Designing a nanobody against a DUF6894 protein

A lone leucine, flanked by aspartates in an acidic loop, is the landmark of this site on a DUF6894 domain-containing protein from Rhizobiaceae. All structures and affinities here are computed, and none has been tested by experiment.

Target: MPRYYFQIVERNAVLDDLDGADVASLAEARREAERAIREIAAEHLKIERKLELTSIQIRDEAGDVVASVTYDEAMDDILP

Starting nanobody: DVQLVESGGGLVQPGGSLRLSCAASGDISSIDATGWYRQAPGKQRELVATITSDGDINYADSVKGRFTISRDNAKNTVYLQMNSLRPEDTAVYYCNAIIYPTPYIRVRYWGQGTLVTVSS

A model of the two together, with the target as the first chain:
């Protein structure tokens, strides 16, 4: 399985993914990033805290950004 | 967001003891694991100990039997008790919190670090 790294981009910070995950494809990695954004956003609404997340950048093992999933994409992206 | 503040570092002689504290604030209800890492000058940051929200504990081989990680849920604080300290334990010690929004994605937060120097 390919390994991808999910970098959390916030308004004033970037949180690196030291571990990565083995995911079947880039398309699945994008879906996992969308799910993560939704979970993080939902938790912030429950505790009434300001959301700092703007996107998740997906990097491959070479360190190249191969995809980026924004908050707007995750919230408006209804899967068929 | 999670904020982590380490304290308890200092200068100690070989064979001595220190207790490090990591106080967590912010979105702490979501924390799935907390751990201690250390980085000596010119070295890569290495894992020292972890404790999960379920209470599972893991230690690096180099510290087993000498270091003890524990958690006080009432204070939202994780401790590292360091006994029988050696010069090779000299490093900046970082607290790290992990949240798993999904099974595949880890969100890691780090403190600023606290310096431990073991020297005669």
């Amino acid at each position: 399985m390919p390994r991808y790294y999910f970098q959390i981009v916030e308004r004033n910070a970037v949180l690196d993914d030291l571990d990565g995950a083995d995911v079947a494809s880039l398309a699945e990695a994008r879906r996992e990033a969308e799910r993560a954004i939704r979970e993080i956003a939902a938790e912030h609404l429950k505790i009434e805290r300001k959301l700092e997340l703007t996107s998740i950048q997906i990097r491959d093992e070479a360190g190249d950004v191969v995809a980026s999933v924004t908050y707007d994409e995750a919230m408006d992206d209804i899967l068929p | 967001d999670v904020q982590l503040v380490e304290s308890g570092g200092g200068l100690v002689q070989p064979g001595g003891s220190l207790r490090l504290s990591c106080a967590a604030s912010g979105d702490i209800s979501s924390i799935d694991a907390t751990g201690w890492y250390r980085q000596a000058p010119g070295k890569q940051r290495e894992l020292v100990a972890t404790i999960t929200s379920d209470g599972d504990i893991n230690y690096a081989d180099s510290v087993k039997g000498r270091f003890t990680i524990s958690r006080d849920n009432a204070k939202n604080t994780v401790y590292l008790q360091m006994n029988s300290l050696r010069p090779e334990d000299t490093a900046v010690y970082y607290c790290n919190a992990i949240i798993y929004p999904t099974p595949y994605i880890r969100v890691r937060y780090w403190g600023q670090g606290t310096l431990v120097t073991v020297s005669s």

Numbering runs sequentially along each chain, not by an antibody scheme. The leucine is target L18, and beside its loop lie strands bearing F6, I8 and L15 and a helix bearing E32, A36 and E43. The nanobody reaches all three mainly through CDR3, which includes positions 101 to 109. Each step mutates the template, meaning the best design so far, and is compared with it.

1. What do T102→L + V107→L do in CDR3? Predicted affinity decreases, and the template stays. Binder T102 lay against target R35 and A36, and V107 against I8, but the variant cannot be placed reliably. Either leucine may be too bulky.

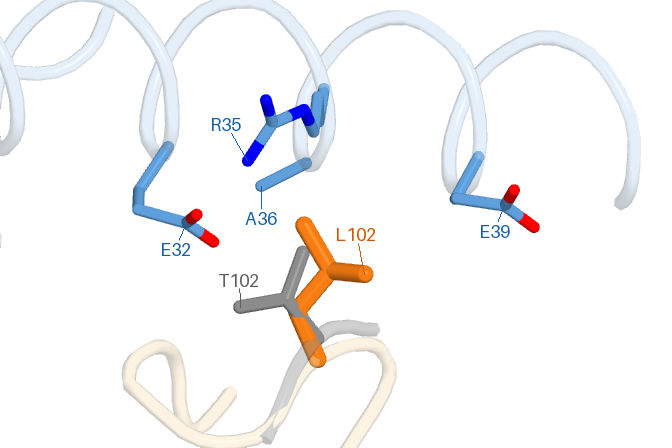
T102→L near target E32, R35, A36 and E39, with the old side chain gray, the new one orange and target residues blue. These views use one predicted model apiece and draw its polar contacts as dashes; the text goes by what most predictions agree on, which may be fewer bonds.

2. How does D27→P + I105→V fare? Predicted affinity increases, making this the template. In CDR1, position 27 trades a salt bridge with target R49 for nonpolar contact with I47. The smaller V105 keeps target F6 and A36 but leaves E32. Either change could be responsible.

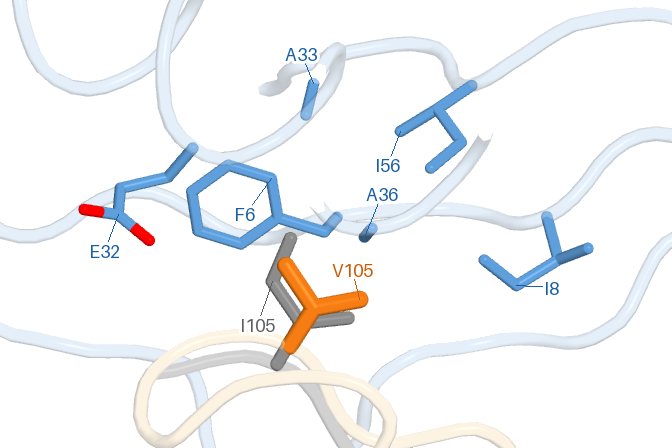
I105→V among target F6, I8, E32 and A36.

3. What follows from Y104→D? Predicted affinity decreases sharply, so the mutation is dropped. The tyrosine covered target A21, V23 and E32. No dependable pose emerges with aspartate, whose negative charge probably suits this acidic neighborhood poorly.

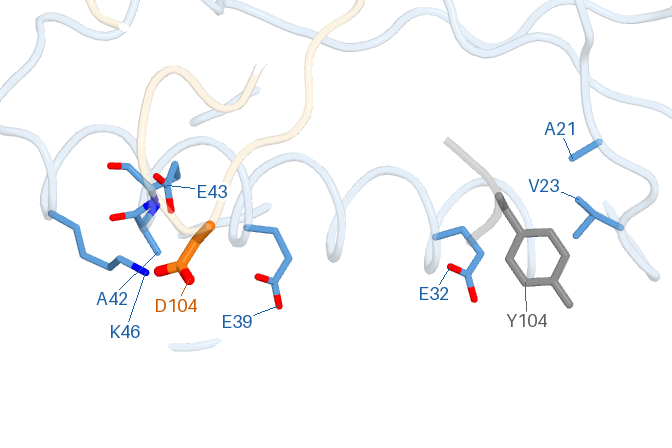
Y104→D, laid onto the template's pose, with target A21, V23 and E32.

4. And Y104→R + R108→Y? The pair is rejected after a large decrease in predicted affinity. Binder R108 touched target L18 and formed a salt bridge with D19. Positive charge at 104 might seem to suit target E32, but the binding mode becomes uncertain, and neither mutation can be singled out.

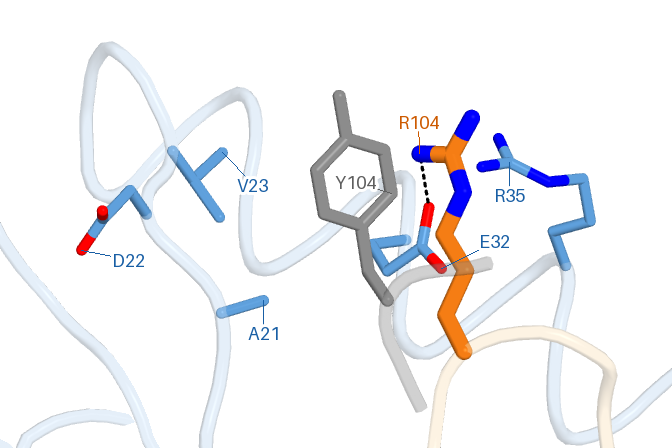
Y104→R beside target A21, D22, V23 and E32.

5. What comes of Y109→F? Predicted affinity decreases, and tyrosine stays. Its ring rested on target L15, and the variant gives no trustworthy pose. Only a hydroxyl is removed, and the contacts do not explain why that matters.

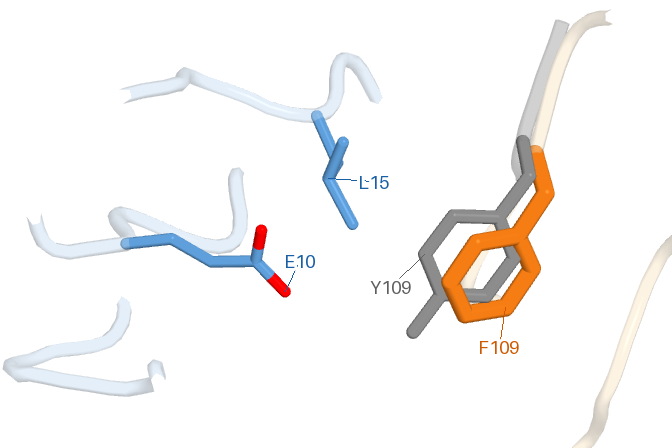
Y109→F near target E10 and L15.

6. What about R108→W + Y109→S? A steep decrease in predicted affinity leaves the template unchanged. The mutations remove the arginine that paired with target D19 and the ring that covered L15, and no convincing complex results.

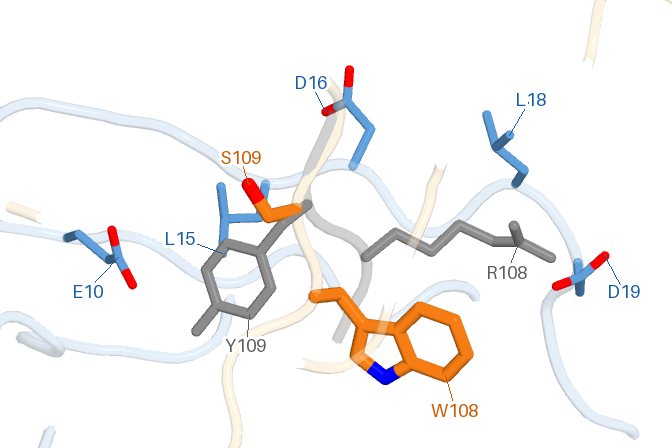
R108→W + Y109→S, laid onto the template's pose, with target L15, L18 and D19.

7. What does R108→W do alone? Predicted affinity increases greatly, and the mutation is carried forward. Tryptophan lies against target L18 and D19 and hydrogen-bonds to D17, while both binder R108 and R106 give up salt bridges with D19. A broad ring with a hydrogen-bond donor seems to suit this leucine among aspartates. Binder D1 also gains a hydrogen bond to target H44, and P27 reaches R49. The comparison points to Y109→S as the problem in step 6.

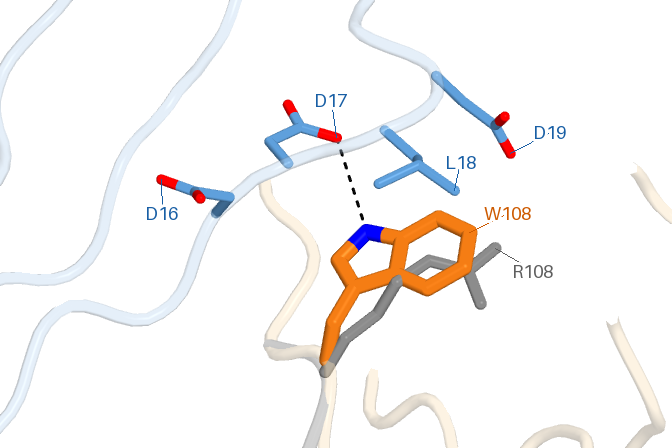
R108→W beside target D16, D17, L18 and D19.

8. How does the template take V105→H + W108→N? Predicted affinity decreases heavily, so both are discarded. A larger, polar histidine replaces the valine against target F6 and A36, and the ring over L18 disappears. Either could explain why the pose is unresolved.

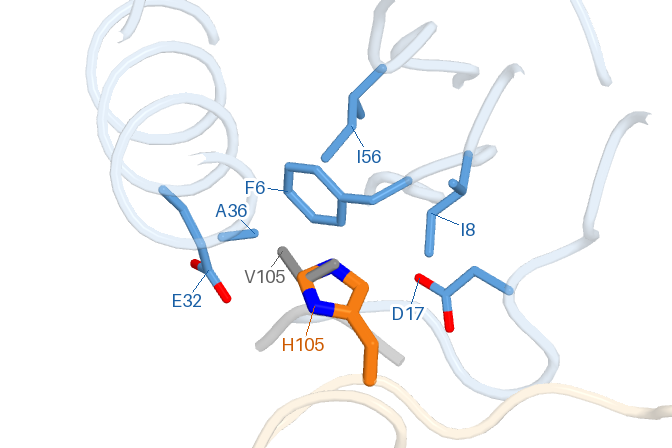
V105→H among target F6, I8, E32 and A36.

9. What happens with G26→S + V105→T? Again predicted affinity decreases greatly, and the template stands. Binder G26 only grazed target R49. Threonine matches valine in shape but would bring a hydroxyl to nonpolar F6 and A36. That is a plausible cost, though the pose is uncertain and the serine may contribute.

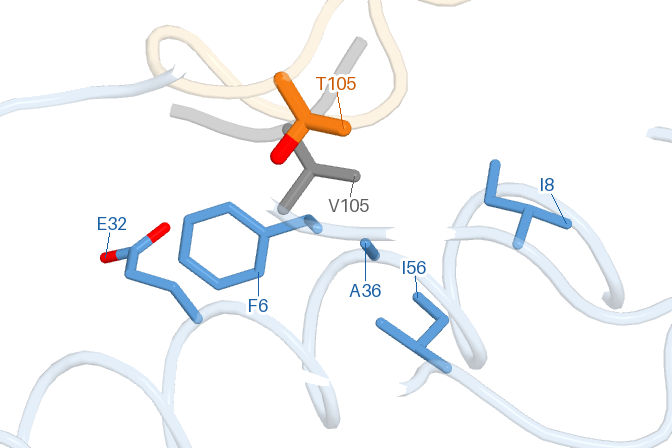
V105→T near target F6, I8 and A36.

10. What is the effect of P27→Q + V107→Y? A large decrease in predicted affinity rules the pair out. Q27 keeps target I47 but loses R49. Y107 spreads from target I8 to L15 and I40, while binder P101 loses target A36. Despite new contacts elsewhere, the bulky ring may displace the loop.

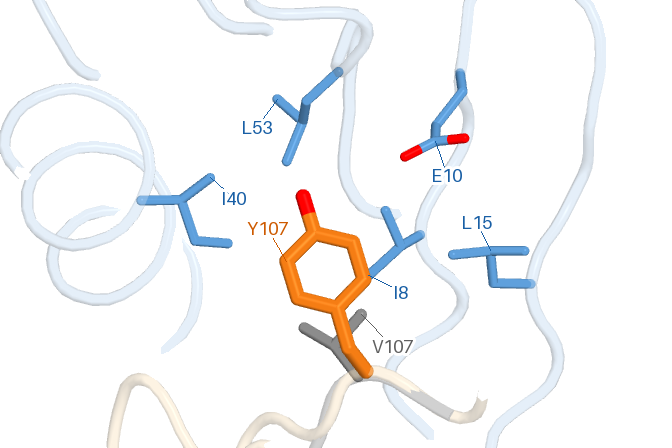
V107→Y near target I8, L15 and I40.

11. Where does P27→D + W108→N lead? Predicted affinity decreases markedly, and neither is kept. D27 regains its salt bridge with target R49, and binder R106 forms one with D17. N108, however, hydrogen-bonds to the backbone of target D16 and leaves L18 and D19. The new polar contacts apparently cannot replace the ring.

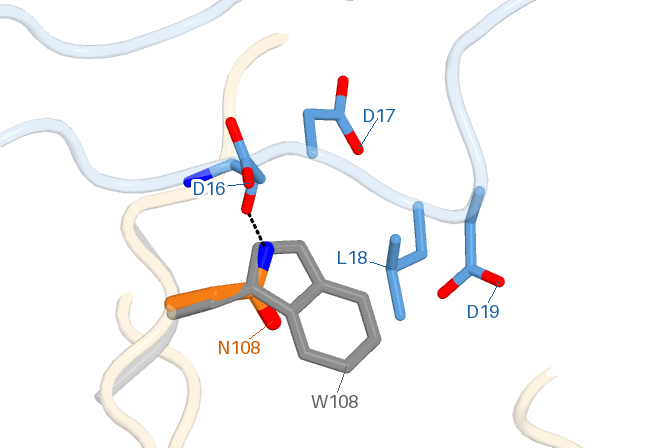
W108→N beside target D16, D17, L18 and D19.

12. Does P103→E make a difference? Predicted affinity is essentially unchanged, and the template keeps proline. Neither side chain makes lasting contact with the target, which probably explains why an acid is tolerated here.

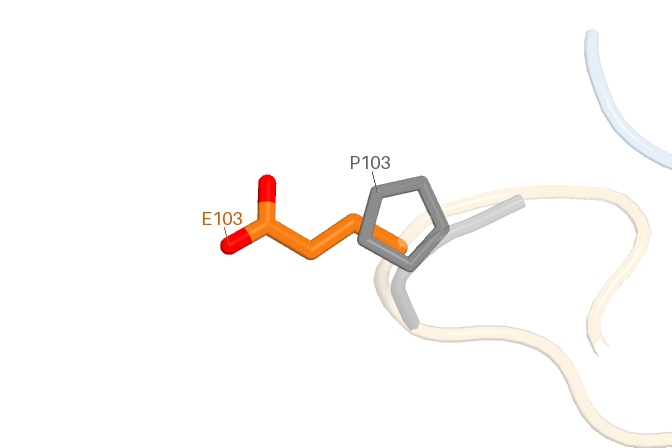
P103→E, with no target residue close enough to be drawn.

13. What do Y104→G + R106→Q bring? Predicted affinity decreases steeply, and the pair is set aside. Y104 touched target A21 and E32, while R106 touched D19 and hydrogen-bonded to the backbone of G20. The variant has no reliable pose. Glycine may loosen CDR3, and glutamine removes a positive charge beside the acidic loop.

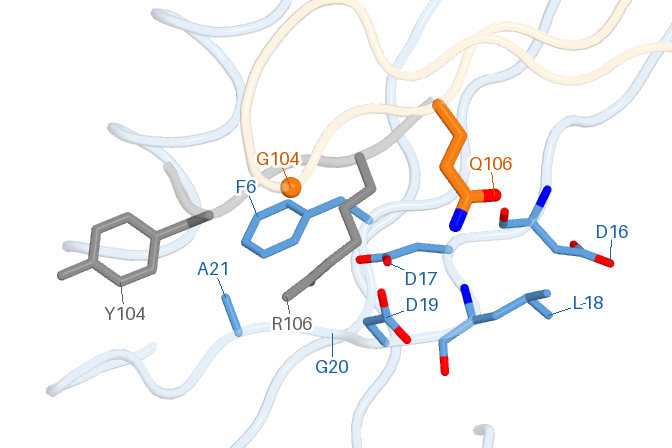
Y104→G + R106→Q near target F6, D19, G20 and A21.

14. And Y104→A + R106→K, at the same positions? This time predicted affinity increases, giving a new template. A104 touches target F6 and E32, and its backbone hydrogen-bonds to E32. K106 keeps the charge and the bond to G20. Binder T102 and V105 also engage E32, suggesting that CDR3 settles closer to the helix, though the credit cannot be divided.

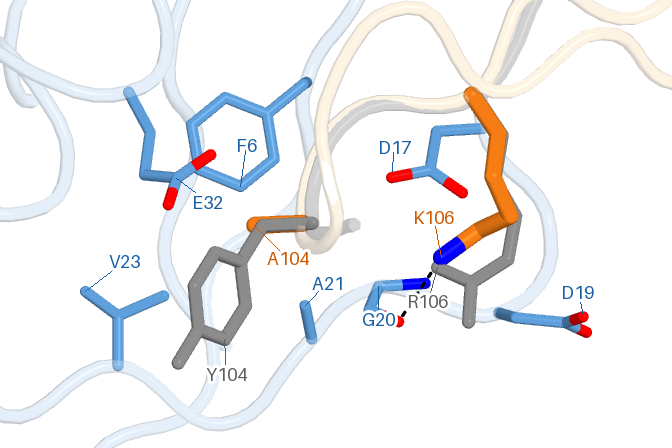
Y104→A + R106→K near target F6, G20, A21 and E32.

15. How does P101→T + K106→G turn out? The template is retained, as predicted affinity decreases greatly. P101 rested on target A36 and I40, and K106 bonded to the G20 backbone. Losing a rigid proline and gaining a glycine may leave CDR3 too flexible, but the pose is too doubtful to tell.

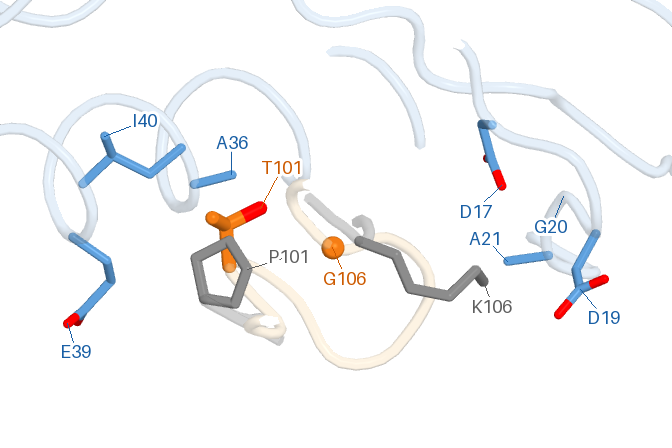
P101→T + K106→G, laid onto the template's pose, with target G20, A36 and I40.

16. What results from P27→Q + P101→K? Predicted affinity increases, and both enter the template. K101 keeps target A36 and I40, extends to E39 and forms a salt bridge with E43, while binder K106 gains one with D17. Q27 merely brushes target I47, so lysine is the likelier contributor, although it is not tested alone.

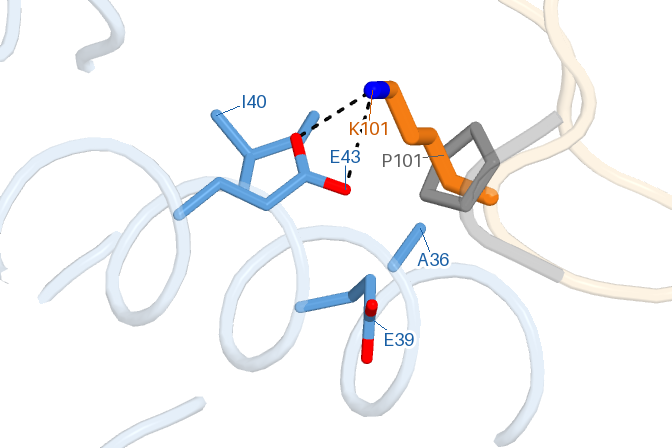
P101→K along target A36, E39, I40 and E43.

17. What of T102→D + V107→L? Predicted affinity decreases sharply, and both are dropped. T102 hydrogen-bonded to target E32, which aspartate would be expected to repel. Leucine again enlarges the residue against target I8. With no credible pose, either remains suspect.

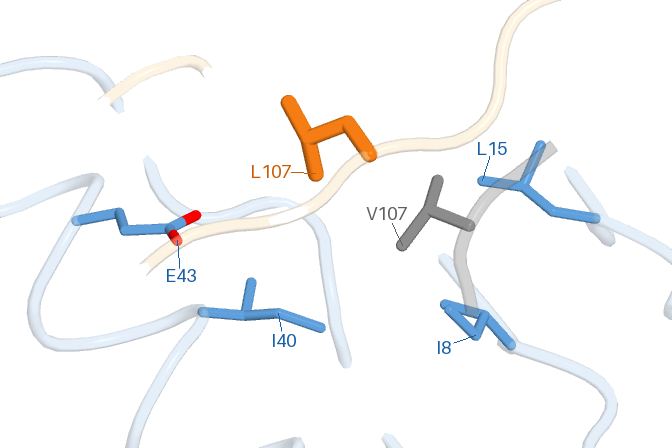
V107→L, laid onto the template's pose, with target I8, L15 and I40.

18. What does A104→K change? Predicted affinity holds about level, so alanine stays. Lysine loses target F6 and the hydrogen bond to E32, but reaches A21 and V23 and bonds to the backbone of D22. The exchange seems even, and shows that this position need not be small.

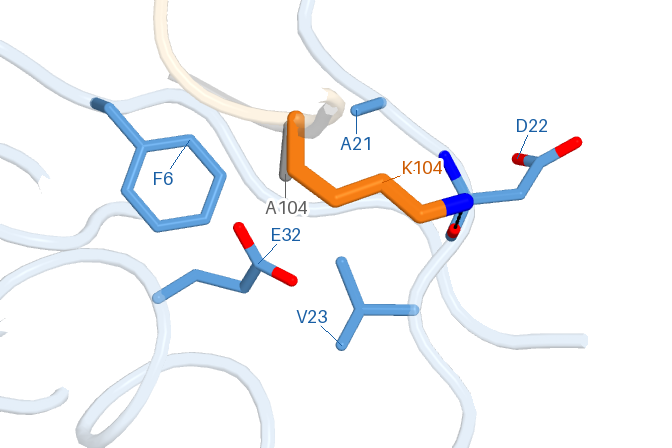
A104→K near target A21, D22, V23 and E32.

19. How do V105→L + W108→Y perform? Predicted affinity decreases strongly, and the template stands. L105 reaches target I56 but leaves E32. Y108 keeps target L18 and hydrogen-bonds to D17 and D19, while binder K101 lies less closely against E43. Leucine may crowd its site, or tyrosine may cover the loop less well; the contacts do not decide it.

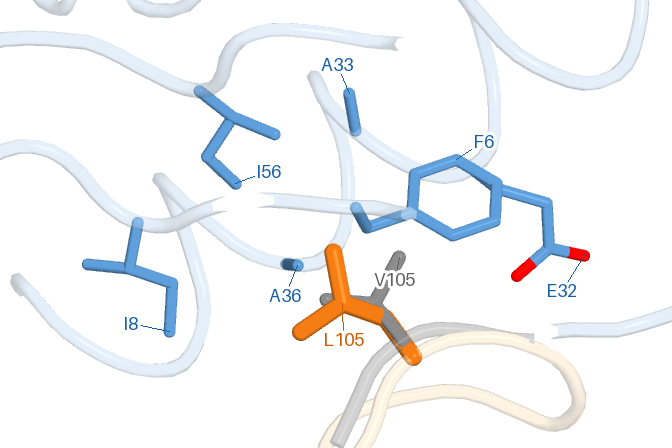
V105→L among target F6, E32, A36 and I56.

The best design is the one from step 16, with far higher predicted affinity than the start and a confidently modelled interface. It carries D27→Q + P101→K + Y104→A + I105→V + R106→K + R108→W.

Final nanobody: DVQLVESGGGLVQPGGSLRLSCAASGQISSIDATGWYRQAPGKQRELVATITSDGDINYADSVKGRFTISRDNAKNTVYLQMNSLRPEDTAVYYCNAIIYKTPAVKVWYWGQGTLVTVSS

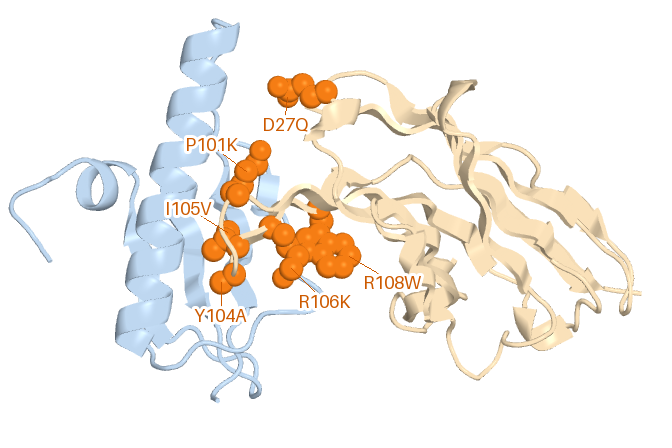
The final complex, with the target pale blue, the binder pale orange and side chains that differ from the start as orange spheres.

The predictions favor a CDR3 that combines close nonpolar fit with positive charge beside the target's acids. The clearest preference is tryptophan at binder 108, covering target L18 and hydrogen-bonding to D17, with framework Y37 and W110 also against the leucine. Lysines at 101 and 106 pair with target E43 and D17. Valines at 105 and 107 fit against target F6 and I8, while T102 and the backbone of A104 hydrogen-bond to E32. Position 104 also accepts lysine, and 103 tolerates glutamate.

The predictions disfavor aspartate at 104 and replacing Y109, even though that tyrosine is not among the final contacts. On the weaker evidence of paired mutations, they also argue against aspartate at 102, glycine at 104, uncharged residues at 106, asparagine at 108, and bulkier or more polar replacements for the valines at 105 and 107.